# Fitting a nanobody to a Fusarium methyltransferase domain

A site that mixes hydrophobic side chains with charged groups poses a double problem: a binder must cover the oily surface while leaving polar atoms with suitable partners or access to water. The target here, a methyltransferase type 12 domain-containing protein from Fusarium, presented such a site.

Target sequence: MAPLTKSRGQWGNRTKLITNWIGIKPPSSRPTKLLDYACGDGVASRALAPFMSTVRGMDIASGMVEQYNQMALKSGYTSTKMRAIQADLIDPELTPSSEIDTPGFFDFDVVVMCMALHHIEDPDNMILQLSKRLRPGGILLIVDWVASSVGSSAQAGNQTLGTISRMGFQENEVKGSYDNAGLEEWAWKLASAPSQVPREIGGEQQLFFARGKKPCS

Starting nanobody: QVQLVESGGGLVQPGGSLRLSCAASGFTVSSATMAWFRQAPGKEREGVSWLYPIFDIATYVDSVKDRFTISRHNANNTVYLQMNMLKPEDTAIYYCAARLFSPSSPGGSGIYYWGQGTQVTVSS

Structure prediction before any mutation:
């Protein structure tokens, strides 16, 4: 068991975010299956693993998949519990294994895509493909940047000088993509504070959480 | 410029405790995946603990579970590793690492920034 650094009582507000706002059920209720798309070396998977019975990762980079699987083993997870494969849900020709088409890679209770959607040319199609991996009633969570969250968003001159990145999303764009995929129970939430990174890689920026549910019918 | 400066290493007896500190500048620690890695003599560098900011959840490799605690103090922009019940096998150079979330960086893979390391030696 990968323990939280504090007791669940000490993490009450974060537990409420995960269980109530996002909708991830506690591990003692029923099996919960997670897909971590564009998973990298698996930090999001390992953070959410205490709430899941099964965790699966997908990434287009085989080196990342290898690192993901190595880190899962080092963290005490069997490959039955936590494992990634190389996969591209947008371009099936780039997915080397037919394993992606087996039951183990469908009917997820939760699908997450963290810090990766802004690299996708067609977010509508990406969200549609992710929604197809959900079971009825499953939750799609996207975490990414707000397009206008850079600290100079109040300074129109920075946009004309090309210093403000547009690598991100407005709420209505993401909601539109969720609506187009038929996802319901939309919710949008900003992270509590803007992030600060060096200016050459983005400067001040704002993260969002976007959530929607695949209809039960 | 991103900088990470570790401190708090030293010599300690088995069963003892140490607290490592990582003072960060050039970014907000609450906005990054903060991590501790270690490298024992003759071995590859291995990650031991991560604090994932999106869900604010700490994770650990099995070998340090229940003995090590990663935490951060946002007002000082500092990350800590509390190491209890230390064993000779914990002897290593400990590195603070940060993976920043940024619109310009690749998806989930990120680039780690590294500190210079601090030596921890557990010996009687």
């Amino acid at each position: 068991m990968a323990p939280l650094t504090k007791s669940r009582g000490q993490w009450g507000n974060r537990t409420k975010l995960i269980t109530n706002w996002i909708g991830i059920k506690p591990p003692s209720s029923r099996p919960t299956k997670l897909l971590d798309y564009a998973c990298g070396d698996g930090v999001a998977s390992r953070a959410l693993a205490p709430f899941m019975s099964t965790v699966r990762g997908m990434d287009i980079a085989s080196g990342m998949v290898e690192q993901y699987n190595q880190m899962a083993l080092k963290s005490g997870y069997t490959s039955t519990k936590m494992r990634a494969i190389q996969a591209d849900l947008i371009d099936p020709e780039l997915t080397p294994s037919s394993e992606i088409d087996t039951p183990g890679f469908f009917d997820f209770d939760v699908v997450v895509m963290c810090m990766a959607l802004h690299h996708i040319e067609d977010p509508d199609n990406m969200i549609l493909q992710l929604s197809k991996r959900l079971r009825p009633g499953g939750i799609l969570l996207i975490v990414d940047w707000v397009a206008s969250s850079v600290g100079s968003s109040a300074q129109a001159g920075n946009q004309t000088l090309g210093t403000i990145s547009r690598m991100g999303f407005q709420e209505n764009e993401v909601k539109g993509s969720y609506d187009n995929a038929g996802l319901e129970e939309w919710a949008w939430k900003l992270a509590s504070a803007p992030s600060q990174v060096p200016r050459e890689i983005g400067g001040e920026q704002q993260l969002f959480f976007a959530r929607g549910k695949k209809p039960c019918s | 410029q991103v900088q990470l400066v570790e401190s708090g290493g030293g010599l300690v007896q088995p069963g003892g405790s140490l607290r490592l500190s990582c003072a960060a500048s050039g970014f907000t620690v609450s906005s990054a995946t903060m991590a501790w890695f270690r490298q024992a003599p003759g071995k590859e560098r291995e990650g031991v603990s991560w604090l994932y900011p999106i869900f604010d959840i700490a994770t650990y490799v099995d070998s340090v579970k229940d003995r090590f605690t990663i935490s951060r103090h946002n007002a000082n922009n500092t990350v800590y590793l509390q190491m209890n019940m230390l064993k000779p096998e914990d002897t290593a150079i400990y590195y603070c690492a940060a993976r920043l979330f940024s619109p310009s960086s690749p998806g989930g893979s990120g680039i780690y920034y590294w500190g210079q390391g601090t030596q921890v030696t557990v010996s009687s």

All structures and binding outcomes were computed, and none was measured. Each round was compared with the best design so far, called the reference. Residues are numbered sequentially along each chain, without an antibody numbering scheme.

## Round 1: Ile54→Leu

Ile54→Leu, in the binding loop CDR2, gave a predicted loss. Isoleucine had rested against target Met115, Val143 and Phe209, whereas leucine met Cys114 and Val143. These side chains are equal in size, so the position of the branch probably mattered. The starting design remained the reference.

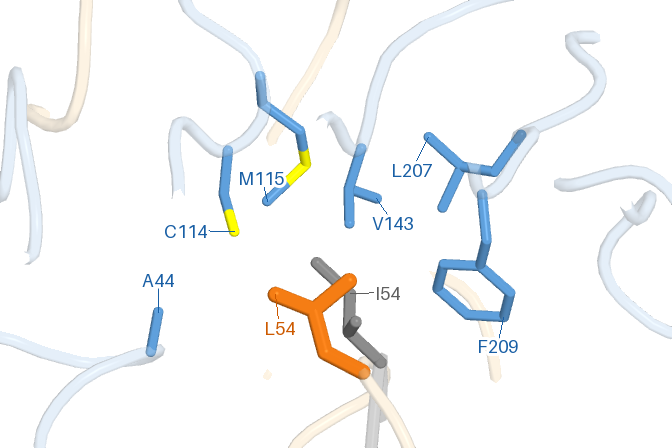
Ile54→Leu near target Cys114, Met115, Val143 and Phe209, with the old side chain gray, the new one orange and target residues blue. Here and below, any dashes link polar atoms that lie close in one sampled model; the text counts only contacts that most of the models share.

## Round 2: Phe55→Leu/Ser102→His

Pairing Phe55→Leu in CDR2 with Ser102→His in CDR3 brought a predicted loss. Leucine kept target Ile22 and Phe209 and reached Ile18, but gave up Leu48 and Leu141. Histidine stayed against target Ile201 without serine's hydrogen bond to its backbone. The nanobody also shifted, and either mutation could have been responsible.

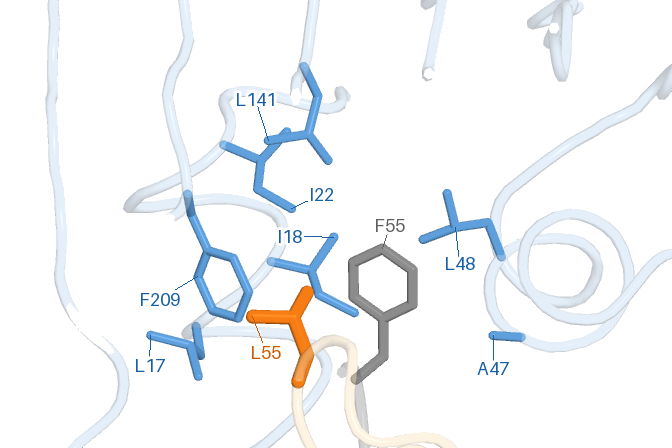
Phe55→Leu among target Ile18, Ile22, Leu48, Leu141 and Phe209.

## Round 3: Arg99→His

For Arg99→His in CDR3, the prediction was a loss. Arginine had formed a salt bridge with target Asp41, while the shorter, mostly neutral histidine only grazed target Val43. New contacts elsewhere, including a hydrogen bond from binder Tyr112 to that aspartate, apparently did not compensate.

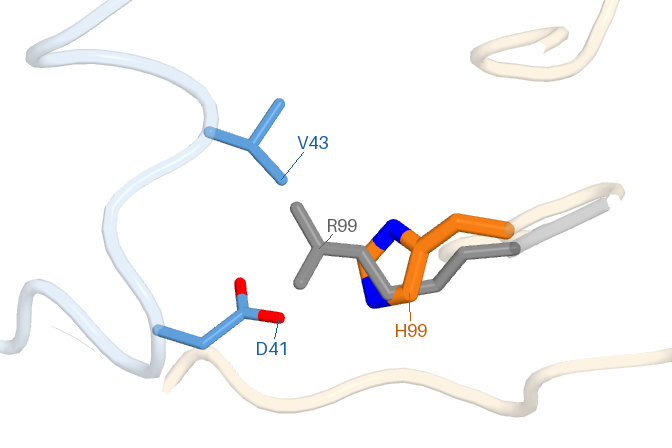
Arg99→His beside target Asp41 and Val43.

## Round 4: Tyr52→Arg

Tyr52→Arg in CDR2 caused a large predicted loss. Tyrosine had covered target Val43, Ala44 and Ala47, a nonpolar helical patch likely to suit a ring better than a charge. The variant could not be placed reliably, so its contacts were unknown.

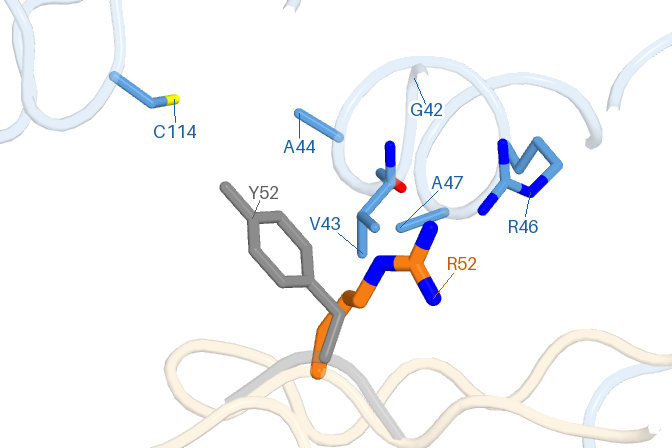
Tyr52→Arg overlaid on the reference pose, near target Val43, Ala44, Arg46 and Ala47.

## Round 5: Ser104→Phe

Ser104→Phe in CDR3 produced a predicted gain. Serine had only brushed target Glu200 and Ile201, but phenylalanine lay against Met167, Ile201 and Gly202. The ring plausibly buried hydrophobic surface that serine had left open. Binder Phe55 also picked up target Cys114, and this design became the reference.

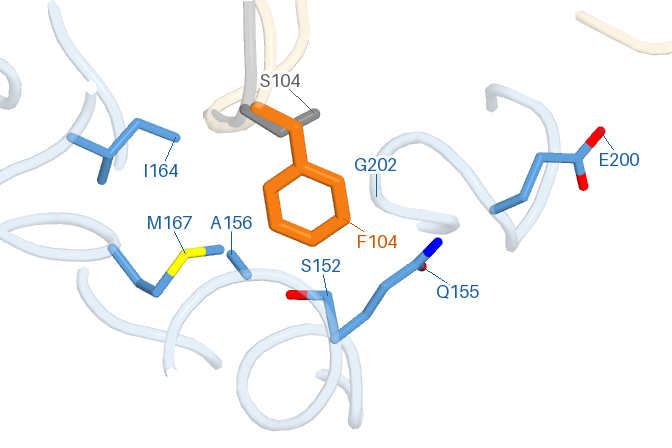
Ser104→Phe near target Met167, Glu200 and Gly202.

## Round 6: Ile54→Leu

With Phe104 in place, Ile54→Leu again led to a predicted loss. Leucine touched only target Cys114, in place of Met115, Val143 and Phe209. The nanobody moved, and its Thr59 and Val61 came away from target Arg46 and Lys74, respectively. This strengthened the case for isoleucine's particular shape.

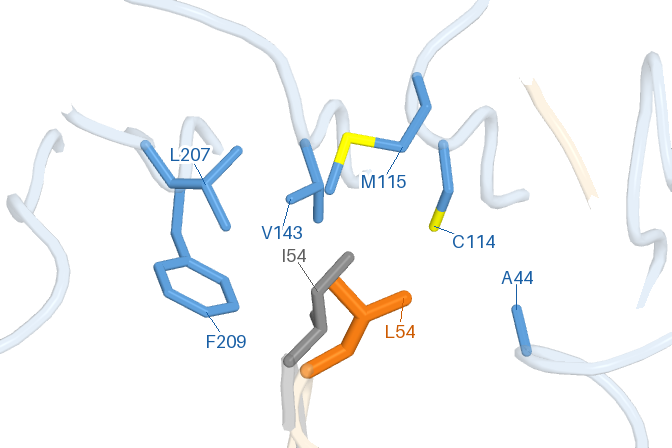
Ile54→Leu beside target Cys114, Met115, Val143 and Phe209.

## Round 7: Arg99→Glu/Ser105→Gly

The CDR3 pair Arg99→Glu/Ser105→Gly resulted in a large predicted loss. Glutamate replaced the salt bridge with a negative charge close to target Asp41, a likely source of repulsion. Glycine made a backbone hydrogen bond to target His119, where the reference's serine had no stable contact. This round alone could not separate their effects.

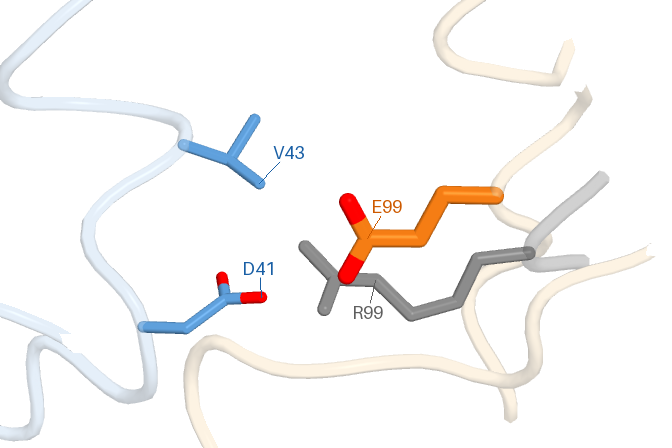
Arg99→Glu beside target Asp41 and Val43.

## Round 8: Arg99→Glu

On its own, Arg99→Glu registered a predicted loss. The bridge to target Asp41 disappeared, glutamate found no lasting partner, and the nanobody changed position. The milder outcome suggested that Ser105→Gly had added to the previous loss despite its hydrogen bond.

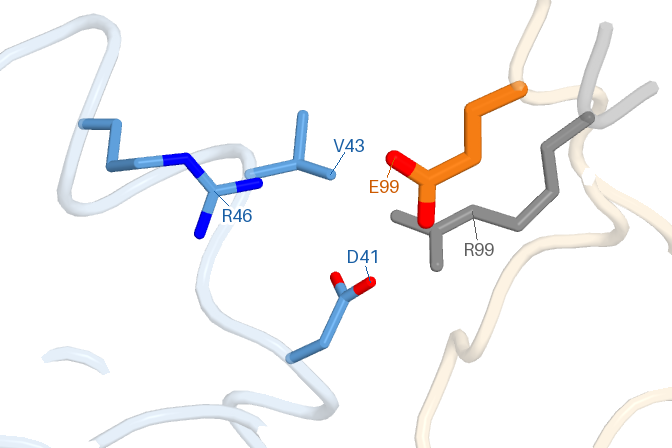
Arg99→Glu near target Asp41, Val43 and Arg46.

## Round 9: Ile57→Trp

Ile57→Trp in CDR2 came out as a large predicted loss. Isoleucine had touched target Ile18 and Ala47, while tryptophan spread across Trp11, Arg14, Ala47, Pro50 and Phe51. However, binder Ile54, Phe55 and Val61 lost target Met115, Cys114 and Lys74, respectively. The bulky ring may have made its contacts at the expense of the surrounding fit.

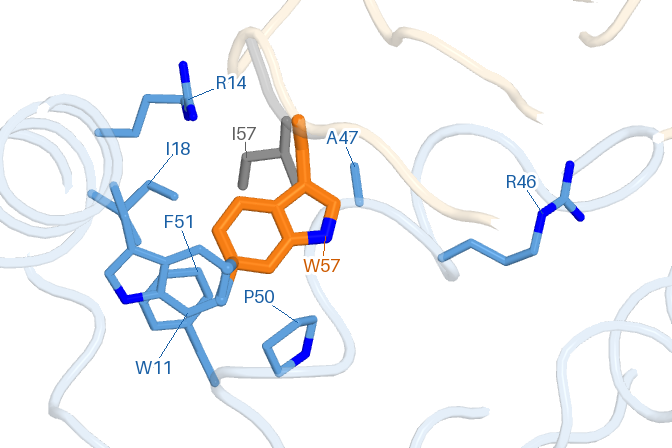
Ile57→Trp among target Trp11, Arg14, Ile18, Ala47, Pro50 and Phe51.

## Round 10: Ile54→Met/Ile57→His

Together, Ile54→Met/Ile57→His in CDR2 yielded a large predicted loss. Methionine kept target Val143 but traded Met115 and Phe209 for Ala44 and Cys114. The more polar histidine retained target Ala47 and released Ile18, and binder Pro103 lost target Trp145. Poorer hydrophobic packing was a plausible cause, though neither mutation was isolated.

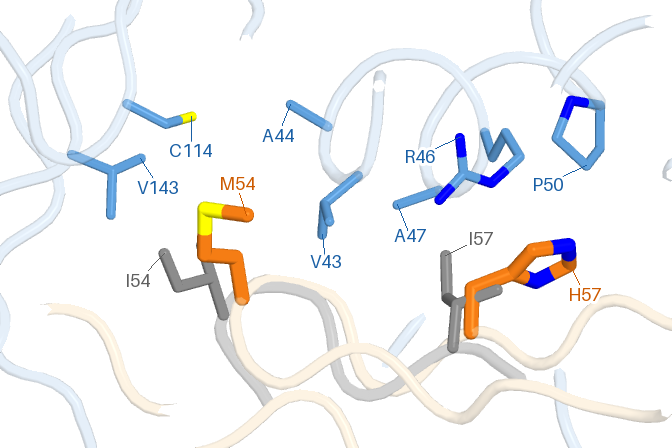
Ile54→Met/Ile57→His near target Ala44, Ala47, Cys114 and Val143.

## Round 11: Thr28→Val/Gly107→Ser

Combining Thr28→Val in CDR1 with Gly107→Ser in CDR3 gave a predicted gain. Valine, shaped much like threonine, preserved both the packing and the backbone-to-backbone hydrogen bond with target Gln196. Serine settled against target His119, which glycine had scarcely reached, while binder Ser102 lost its packing with target Ile201. Neither mutation could be credited alone, and both entered the reference alongside Phe104.

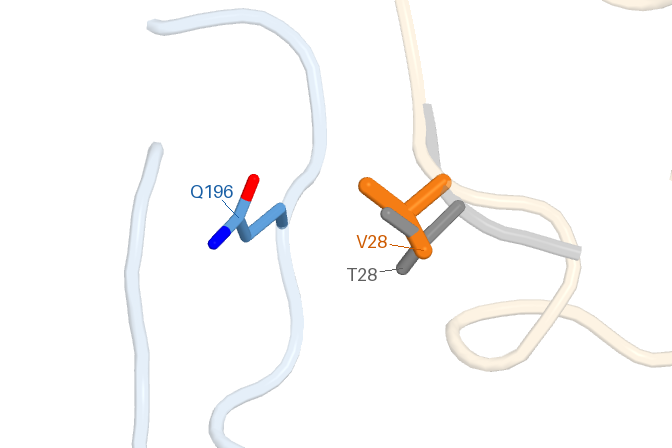
Thr28→Val beside target Gln196.

## Round 12: Ile54→Trp/Ser107→Gln

Enlarging side chains in CDR2 and CDR3 through Ile54→Trp/Ser107→Gln brought a predicted loss. Tryptophan exchanged target Val143 and Phe209 for Val43, Ala44, Cys114 and Met115. Glutamine kept target His119 and added Ala116. The nanobody shifted, perhaps to accommodate the bulk, and its Ser31 lost packing with target Gln196.

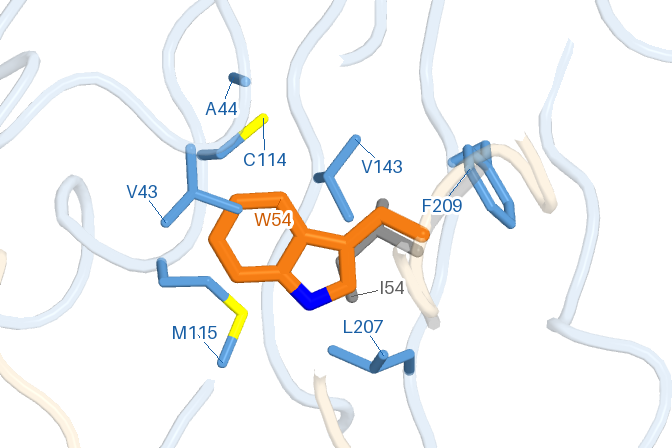
Ile54→Trp among target Val43, Ala44, Cys114, Met115, Val143 and Phe209.

## Round 13: Arg99→Glu

On the updated reference, Arg99→Glu showed a large predicted loss. Arginine had still paired with target Asp41, and no dependable arrangement emerged for the variant. The result was consistent with a preference for positive charge at this CDR3 position.

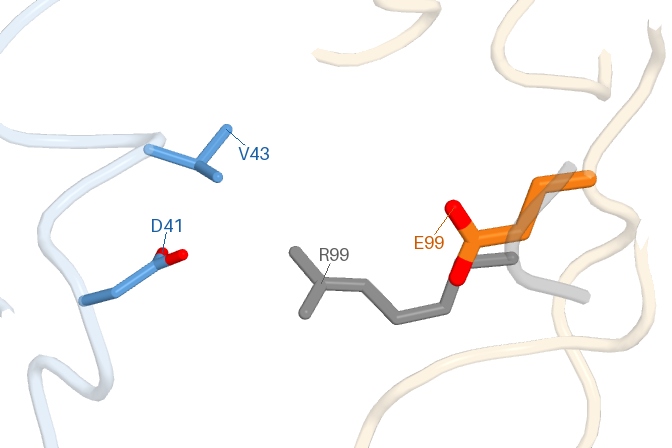
Arg99→Glu with target Asp41 and Val43.

## Round 14: Ile54→Val/Gly108→Ala

Ile54→Val/Gly108→Ala, spanning CDR2 and CDR3, ended in a large predicted loss. Valine kept target Val143 and Phe209, and alanine lost only glycine's faint contacts with target Gly40 and Met64. Those local changes explained little. The whole nanobody moved, however, and its Val28 lost the backbone hydrogen bond with target Gln196 while gaining one to Ser195.

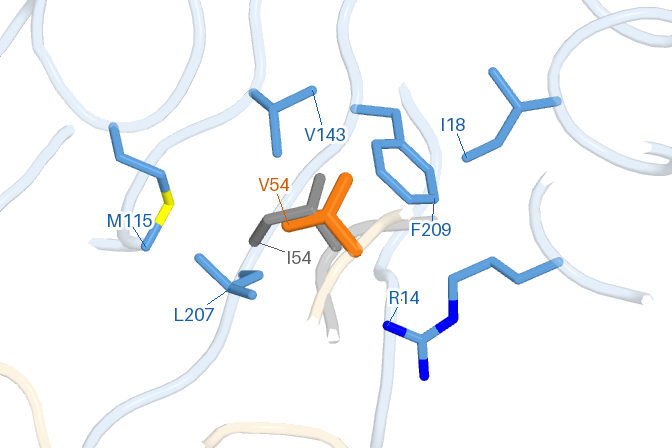
Ile54→Val near target Met115, Val143, Leu207 and Phe209.

## Round 15: Ser105→Arg

Ser105→Arg in CDR3 delivered a predicted gain and was kept. Serine had skimmed target His119, and arginine only skimmed Met115 and His119, so direct contacts did not explain the result. The loop may have seated better, since binder Ser102, Pro103 and Ser107 gained packing with target Ile201, Gly202 and Met115, respectively.

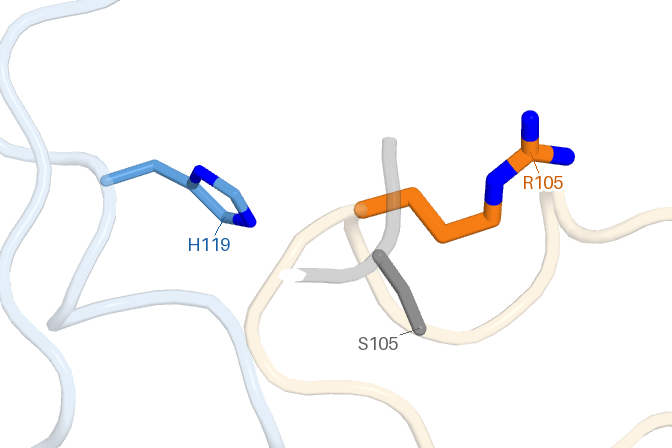
Ser105→Arg beside target His119.

## Thr28→Val/Ser104→Phe/Ser105→Arg/Gly107→Ser

The best design carried these four mutations. It had a confidently modelled interface and a large predicted gain over the start.

Final nanobody: QVQLVESGGGLVQPGGSLRLSCAASGFVVSSATMAWFRQAPGKEREGVSWLYPIFDIATYVDSVKDRFTISRHNANNTVYLQMNMLKPEDTAIYYCAARLFSPFRPSGSGIYYWGQGTQVTVSS

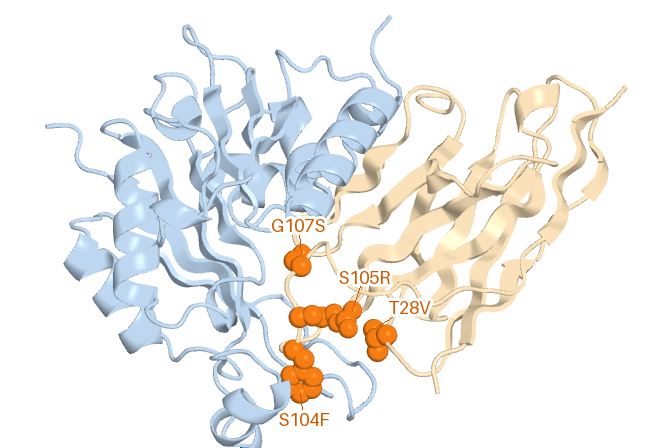
The final complex, with the target pale blue, the nanobody pale orange and side chains that differ from the start as orange spheres.

## What this target wants from a binder

In CDR2, the predictions favored closely fitted hydrophobic and aromatic side chains. Binder Tyr52 covered target Val43, Ala44 and Ala47, and binder Ile54 met target Met115, Val143 and Phe209. Binder Phe55 reached target Ile22, Leu48 and Leu141, with binder Ile57 against target Ala47. Every design that replaced Ile54 fared worse, although only leucine was tested alone.

In CDR3, they favored a long, positive side chain, Arg99, opposite target Asp41, and an aromatic Phe104 against target Leu161, Met167 and Ile201. Binder Leu100, Phe101 and Pro103 supplied further packing but were never varied. Arg105 seemed to help indirectly, while Val28 in CDR1 and Ser107 in CDR3 were supported only as a pair.

The predictions argued against removing or reversing the charge at binder position 99, placing arginine at 52, and enlarging 57 to tryptophan. Added bulk was favored where the original side chain hardly reached the target, while well-seated hydrophobic residues were best left alone.